# Substitutions in a minibinder against a Methanosarcina acetyltransferase

The starting design is a 75-residue minibinder that sets two helices and two strands against a GNAT family acetyltransferase from Methanosarcina. Every structure and binding effect described here is computed, not measured.

Target sequence: MKKLRGDYRIQGEGFENQRHDKLIKYSKNFKKIFYIIKSQNQVVGYSVYYIQLTPTFQGFKKKSVVCSISIDRNFRRKGFGEKLLEESIQEMRLNKIASVLLYVNVNNTSAIKLYEKLGFRIIKETKNICGKNERCYEMELNLV

Starting binder: SKLEEAAKELINFIKKLINEYKKSGSKRLEFLKALLPYVKDAINSDDDDDDDNIRKFKDKDGNEYSIKLLPKMDI

In silico complex, binder last:
């Protein structure tokens, strides 16, 4: 049985493209949140998100954007990336984050299925955010 | 503090990845270098002795792992 789900594929991790520097620039002024995952008291991965404030008539809502998930190469395909994302989302829900956003290449069917299993839904198609000249889905998980 | 320890461990992990990607010439190198200042900023948090955001799990083989928030989110 293949274990290809999400453990290091979020936001086009593993693609050689220019979008990583644009993610840094777009997020320069936003608060960043890191989660680490440890196995046998060793860090084996992390996830990083930036927090956007979205205006509403009632004030601001916080949205988290998945920036990167990275798992040590020796610990991949063991579900750590999926577990790290699941637990990060649960913590964000406890901290009044309104939703989580991510971007994924439309052809990455296994990652899309993983995100749908976690409750993400496709919101729209866009280009270039997940990779140069790539068609990308914006997916959102509502937490409120 | 426990937050400082976690941040230092993350910095060391990122530095390890930077060294691995230097040999391959990956575009991720620039991204990883850009993350370090933000992790270092987490060390400068005013929150002290708060580690309530540690979650521990076991996989099906019995290996224990944990997840820690950096920095602490304001509620």
């Amino acid at each position: 049985m293949k274990k290809l789900r999400g453990d290091y594929r979020i936001q086009g991790e593993g693609f050689e493209n220019q979008r990583h520097d644009k993610l840094i620039k777009y997020s320069k002024n936003f608060k960043k949140i890191f989660y680490i995952i440890k196995s046998q008291n060793q860090v084996v991965g992390y996830s990083v998100y930036y927090i956007q404030l979205t205006p509403t008539f009632q004030g601001f809502k916080k949205k988290s954007v998945v920036c990167s998930i990275s798992i040590d190469r020796n610990f991949r395909r063991k579900g750590f990336g999926e577990k790290l994302l699941e637990e990060s989302i649960q913590e964000m829900r406890l901290n009044k984050i309104a939703s989580v956003l991510l971007y994924v290449n439309v052809n990455n069917t296994s990652a899309i299925k993983l995100y749908e299993k976690l409750g993400f839904r496709i919101i729209k198609e866009t280009k270039n955010i997940c990779g140069k000249n790539e068609r990308c889905y914006e997916m959102e998980l509502n937490l409120v | 503090s426990k937050l400082e320890e976690a941040a230092k461990e993350l910095i060391n992990f990122i530095k390890k990845l930077i060294n691995e990607y230097k040999k391959s010439g990956s575009k991720r190198l620039e991204f990883l270098k850009a993350l370090l200042p933000y992790v270092k900023d987490a060390i400068n948090s005013d929150d002290d002795d708060d580690d309530d955001n540690i979650r521990k799990f076991k996989d099906k083989d019995g290996n224990e792992y944990s997840i820690k928030l950096l920095p602490k989110m304001d509620i």

The binder's second strand pairs with a target strand: binder E64, S66 and K68, followed by loop residue L70, form backbone hydrogen bonds with target Q40, K38, I36 and F34, respectively. On one side of this pairing, the binder's helices lay L10, F13, L35 and V39 over a hydrophobic surface that includes target F34 and Y46. Nearby, binder E9 and K16 form salt bridges with target K38 and D72. On the other side, binder Y65, I67 and L69 cover target I37, Y35 and I33, while binder R55 reaches E87 and E91 on a target helix.

Each mutant is compared with its parent, the best design up to that point. Substitutions always refer to the binder.

## V39->M

If the binder is given V39->M, it is predicted to bind the target worse. V39, in the second helix, rests on target F34, and the longer methionine may not fit there. The mutant cannot be placed reliably on the target, so this remains a guess. The starting design stays the parent.

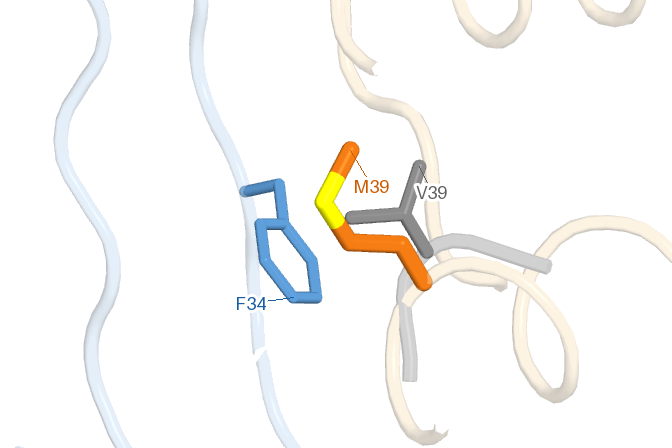
V39->M beside target F34, with the old side chain in gray, the new one in orange and the target in blue. Each close-up shows one of several predicted models, with close polar atoms joined by dashes; only those that persist from model to model count as bonds in the text.

## R28->N, F31->Y, K68->Q and P71->S

R28->N, F31->Y, K68->Q and P71->S, when placed in the parent, shift predicted binding favorably. In the second helix, Y31 keeps a ring against target I24 and adds a hydrogen bond to target S68. Binder Q68 preserves the strand pairing, while N28 and S71 only graze the target. The new hydrogen bond is a plausible contributor, though no substitution is tested alone. All four are carried forward.

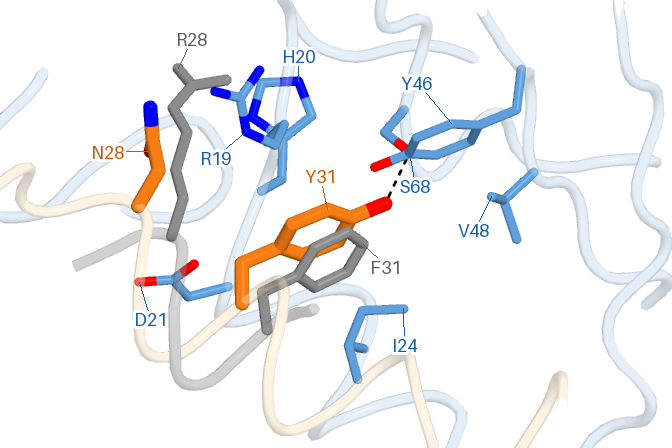
F31->Y and R28->N with target R19, H20, D21, I24, Y46, V48 and S68.

## F57->M

Following F57->M, the modelled complex shows essentially unchanged binding. F57, in the first strand, lies against target K83 and E87, whereas methionine touches only E87. The ring appears dispensable, but the parent is kept.

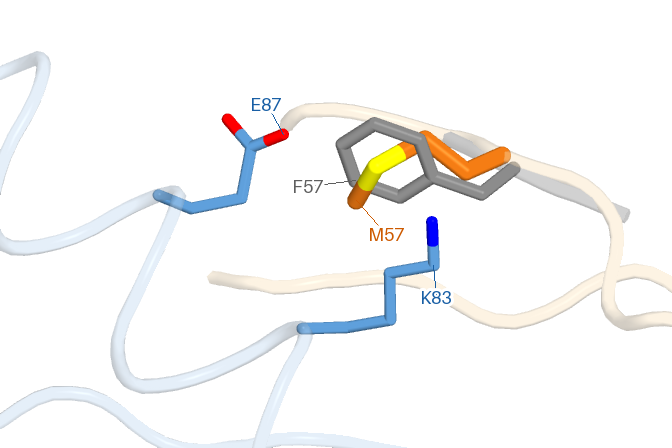
F57->M with target K83 and E87.

## A7->L and L69->R

Given A7->L and L69->R, the mutant is expected to surpass the parent in binding. In the second strand, R69 lies along target I33 and Y35 and forms a salt bridge with target E91, which leucine could only touch. Arginine's hydrocarbon stem and charged tip seem to suit this mixed patch. Binder S71 also gains hydrogen bonds to the backbone of target K32 and F34. Binder L7 makes no lasting contact, though an indirect contribution is possible. This mutant becomes the parent.

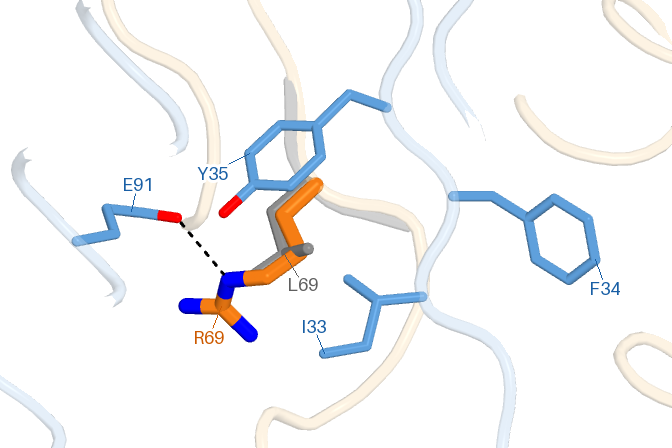
L69->R with target I33, F34, Y35 and E91.

## Y31->F, Y38->F, Q68->K and R69->L

In terms of predicted binding, Y31->F, Y38->F, Q68->K and R69->L make the binder far inferior to the parent. They remove the groups that bond with target S68 and E91, along with the hydroxyl of binder Y38, which sits by target I24, K28 and K32. These losses may add up, but no dependable pose is available to confirm that. The set is dropped.

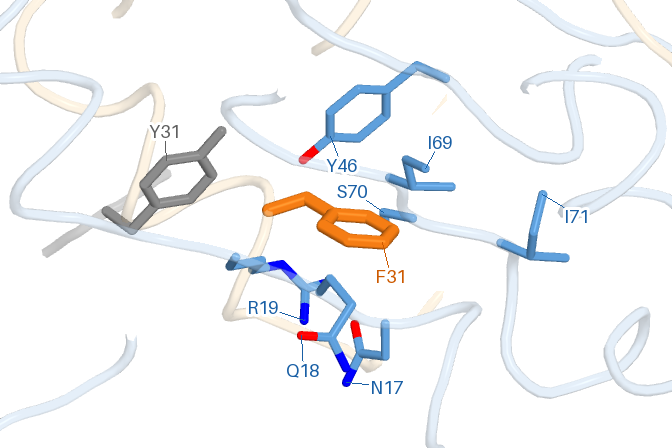
Y31->F, with the mutant laid onto the earlier pose, near target N17, Q18, R19, Y46 and S70.

## L10->A, A34->V, Y38->K and E64->R

Introduce L10->A, A34->V, Y38->K and E64->R and you get a steep decline in predicted binding. In the first helix, A10 no longer reaches target I36, and in the second, K38 loses the tyrosine's contacts. The pose shifts, and binder E9 loses its salt bridge. Thinner packing under both helices is a likely cause. The parent stays.

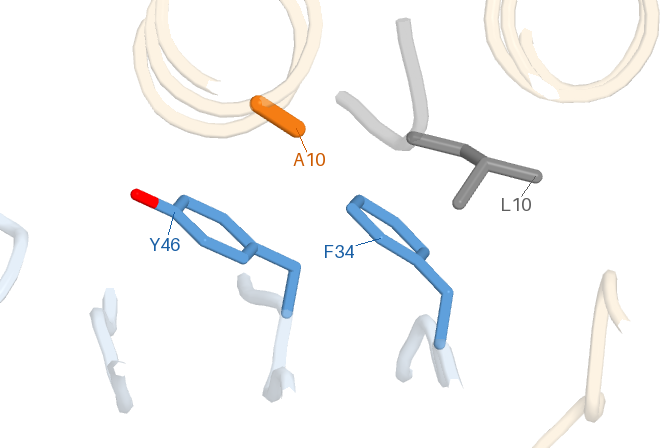
L10->A with target F34 and Y46, the old binder laid onto the new pose.

## F13->L and Y38->F

If the binder is given F13->L and Y38->F, it is expected to bind far worse. F13, in the first helix, spans target V43, V44, G45, Y46 and D72, and leucine misses Y46. Binder F38 finds new partners, including target F34, but binder L10 loses its contact with that ring. Either substitution could be responsible, and neither is kept.

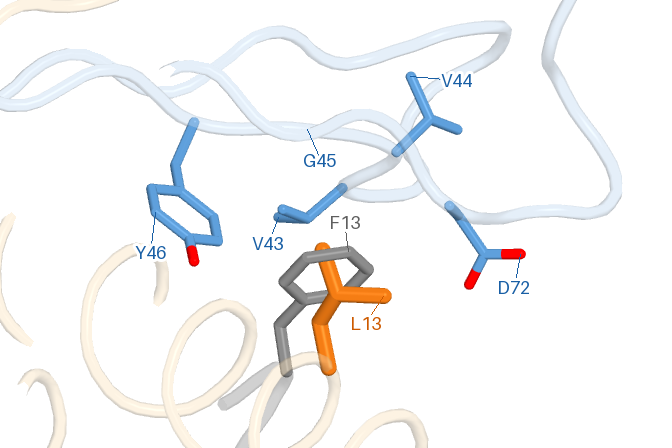
F13->L with target V43, V44, G45, Y46 and D72.

## K60->E

K60->E, when placed in the parent, leaves predicted binding about where it was. Neither residue at this loop position holds a steady contact with the target, which probably explains why reversing the charge matters so little. The parent keeps K60.

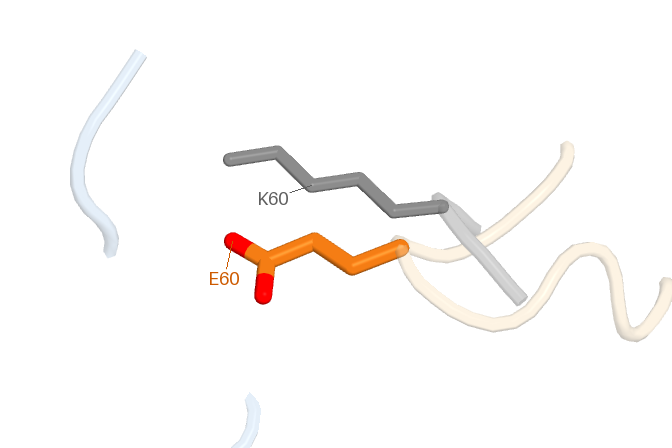
K60->E, with no target residue near enough to draw.

## F13->L and E64->T

Following F13->L and E64->T, the modelled complex shows severely impaired binding. Binder L13 now touches only target D72, while T64 maintains the backbone hydrogen bond to target Q40. Two poor results sharing F13->L suggest that the larger, flat ring matters. The parent is unchanged.

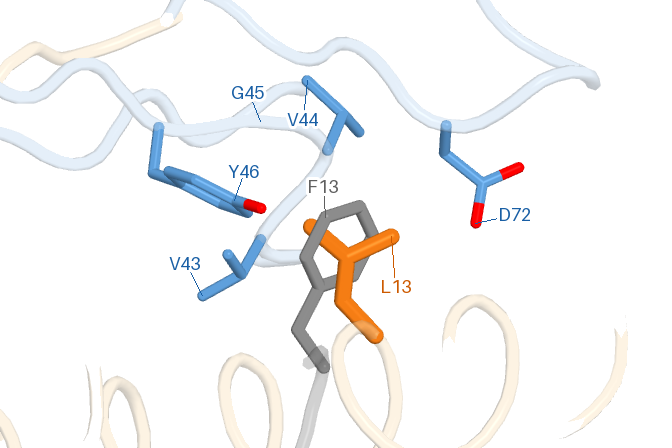
F13->L beside target V43 through Y46 and D72.

## A6->G

Given A6->G, the mutant is expected to outdo the parent in binding. Alanine and glycine alike merely brush target I36 from the first helix, and the one new contact is elsewhere, between binder S71 and target I33. Glycine usually destabilizes helices, and the local contacts do not explain the gain. G6 is carried forward.

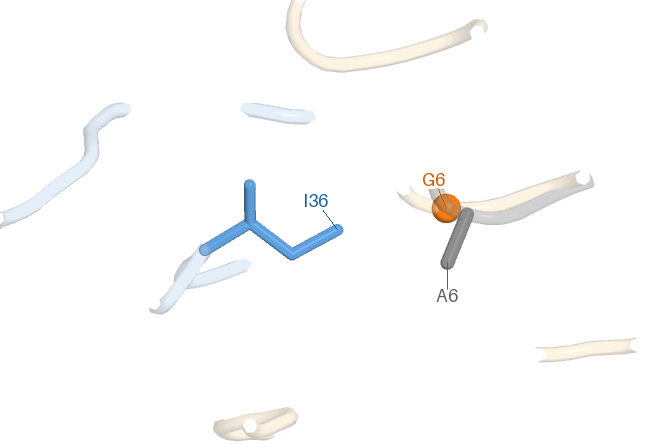
A6->G with target I36.

## L32->A, E64->T, Y65->F and K72->R

In terms of predicted binding, L32->A, E64->T, Y65->F and K72->R leave the binder on par with the parent. Binder F65 covers target I37, S39, F80 and K83 just as tyrosine does, and binder L32 has little contact to lose. Binder T64 and R72 keep their hydrogen bonds to target Q40 and K31, probably because these depend on the backbone. None is adopted.

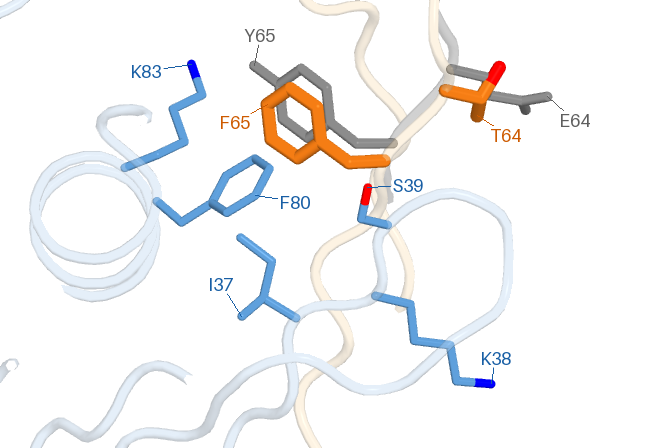
Y65->F and E64->T with target I37, K38, S39, F80 and K83.

## K16->Y, K27->E, L70->F and I75->K

Introduce K16->Y, K27->E, L70->F and I75->K and the computed result is a decline in binding. In the first helix, Y16 trades the salt bridge with target D72 for a hydrogen bond and packing. Binder F70 adds contact with target Y35, but its neighbor S71 comes away from target I33. Binder E27 and K75 only skim the surface. The lost charge pair or the bulkier loop could be the cost, and the parent stays.

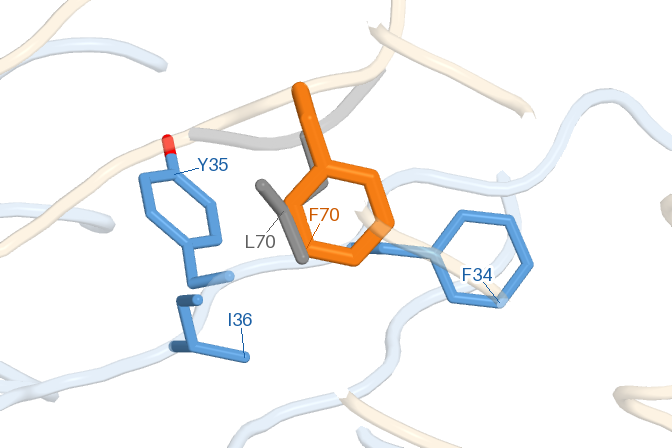
L70->F with target F34, Y35 and I36.

## E64->Q and L70->R

If the binder is given E64->Q and L70->R, it is predicted to bind much worse. Both positions keep their backbone hydrogen bonds, but R70 gives up leucine's packing against target F34, and binder S71 and K72 lose hydrogen bonds to target K32 and K31. A charged side chain probably suits this hydrophobic spot poorly and unsettles the loop. Both substitutions are discarded.

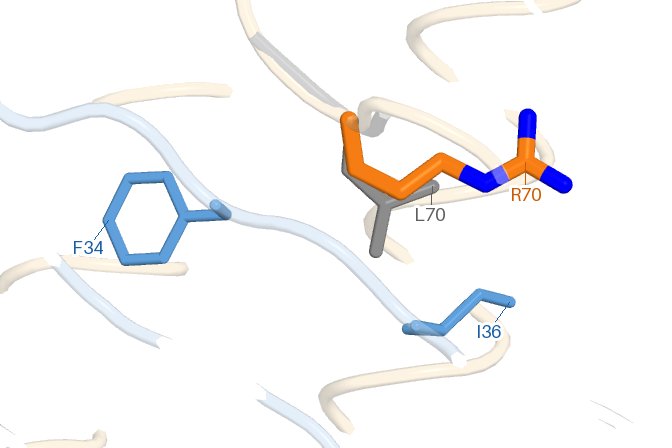
L70->R with target F34 and I36.

## R69->D and S71->P

R69->D and S71->P, when placed in the parent, shift predicted binding sharply for the worse. The binder takes a different pose, in which D69 has no stable contact. In the old pose, aspartate would face the like charge of target E91, and proline could not donate serine's hydrogen bonds. The starting design accommodates P71, so aspartate is the stronger suspect. The parent stands.

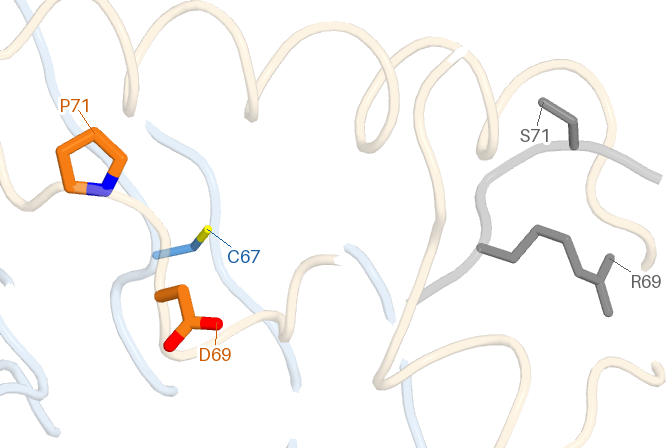
R69->D and S71->P with target C67, the old binder laid onto the new pose.

## N53->S

Following N53->S, the complex shows about the same computed binding. The shorter serine, in the first strand, loses a hydrogen bond to target E91. That bond seems expendable, perhaps because binder R69 already engages the same glutamate. The parent keeps N53.

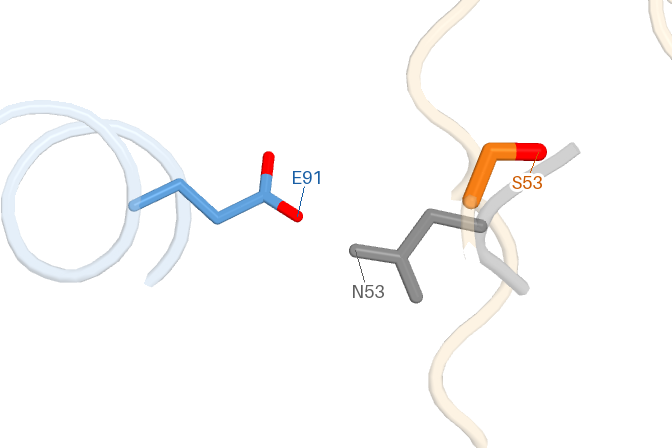
N53->S with target E91.

## E9->S, F13->M, E64->P and S66->F

Given E9->S, F13->M, E64->P and S66->F, the mutant is expected to fall far short of the parent in binding. Binder S9 loses the salt bridge to target K38, and P64, which has no amide hydrogen, loses the backbone bond to target Q40. Binder M13 touches the same residues as phenylalanine, and F66 stays paired. The broken polar links may explain the drop, though methionine could also fit less snugly. Nothing is carried forward.

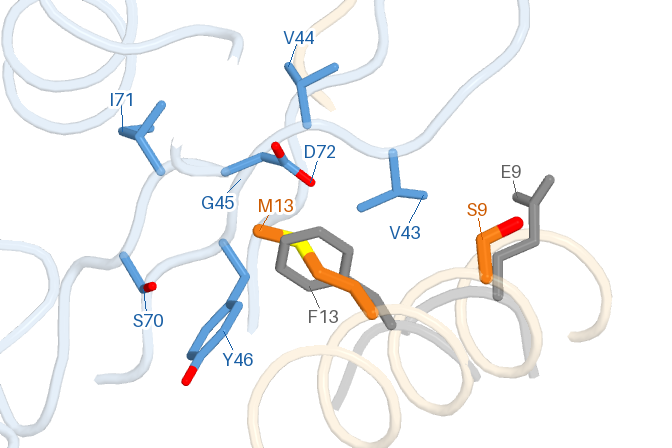
F13->M and E9->S with target V43 through Y46 and S70 through D72.

## I14->L and K60->E

In terms of modelled binding, I14->L and K60->E put the binder level with the parent. From the first helix, L14 settles against target Y46, and this time binder E60 forms a salt bridge with target R5. Added contacts do not always improve a prediction, and the parent is retained.

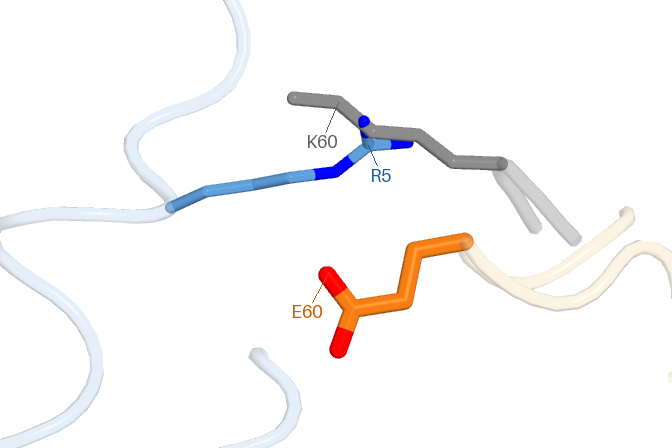
K60->E with target R5.

## F13->L, K27->R, L35->M and R55->P

Introduce F13->L, K27->R, L35->M and R55->P and you get a large drop in predicted binding. Binder L13 keeps only its contact with target Y46. P55 removes the salt bridge to target E87 and may distort the binder's first strand, and binder Y31 loses its hydrogen bond to target S68. Binder M35 preserves leucine's contacts, while R27 stays clear of the target. The result again fits a need for phenylalanine at position 13, without isolating it. The parent stays.

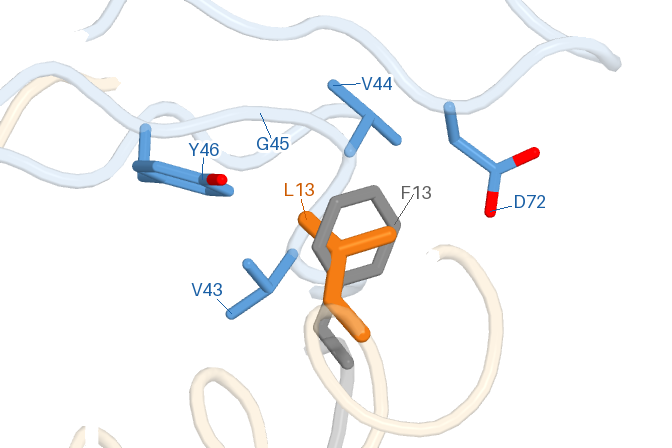
F13->L against target V43, V44, G45, Y46 and D72.

## E9->D and Y65->S

If the binder is given E9->D and Y65->S, it is predicted to bind much as the parent does. Binder D9 still pairs with target K38. Binder S65 gives up the ring's packing but hydrogen-bonds to the backbone of that same lysine. Meanwhile, binder D59 engages target S39 and F80, and binder D61 forms a salt bridge with target K78, which may compensate. The pair is not adopted.

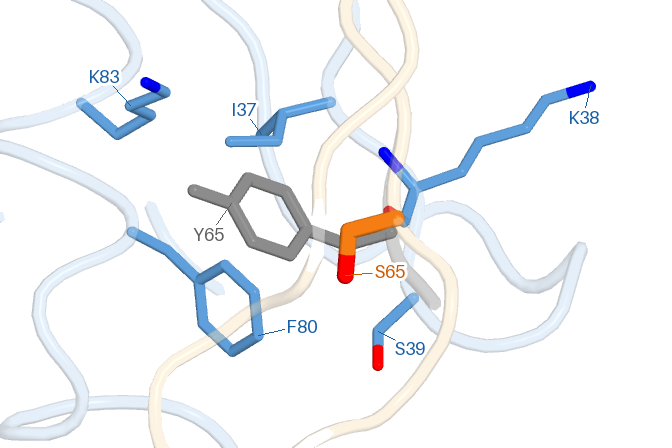
Y65->S with target I37, K38, S39, F80 and K83.

## The final design and what the target wants

The best design overall is the mutant produced by A6->G, which also carries A7->L, R28->N, F31->Y, K68->Q, L69->R and P71->S. It is predicted to bind far better than the starting design, and its interface is modelled with confidence.

Final binder: SKLEEGLKELINFIKKLINEYKKSGSKNLEYLKALLPYVKDAINSDDDDDDDNIRKFKDKDGNEYSIQRLSKMDI

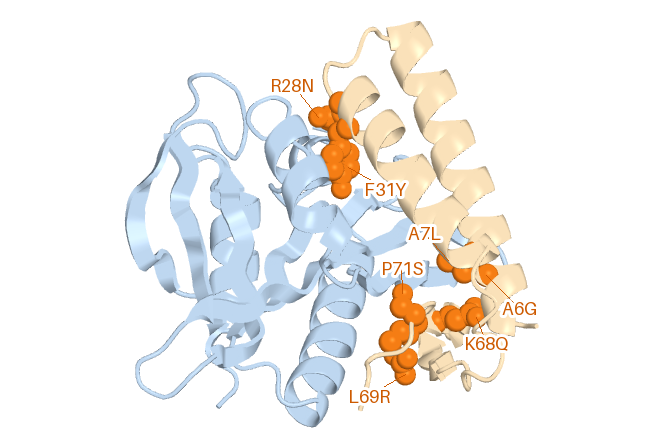
The final complex, with the target in pale blue, the binder in pale orange and the side chains that differ from the start as orange spheres.

The predictions favor a binder that pairs its backbone with the target from F34 to Q40, using binder positions 64, 66, 68 and 70. Along this stretch they favor arginine at 69, which can both cover target I33 and Y35 and pair with E91, leucine at 70 against target F34, and a small hydrogen-bond donor such as serine at 71.

In the binder's helices, they favor phenylalanine at 13 over target V43 through Y46, aliphatic residues at 10, 35 and 39, and tyrosines at 31 and 38. An acid at binder position 9 and a base at 16 complement target K38 and D72. Glycine at 6 is also favored, for unclear reasons. Binder positions 53, 57, 60 and 65 tolerate the replacements tried.

The predictions disfavor methionine at binder position 39, as well as mutants carrying leucine at 13, alanine at 10, aspartate at 69, arginine at 70, or proline at strand positions 55 and 64. Most of these preferences are inferred from substitutions made in groups, so they are less certain than the results for positions changed alone.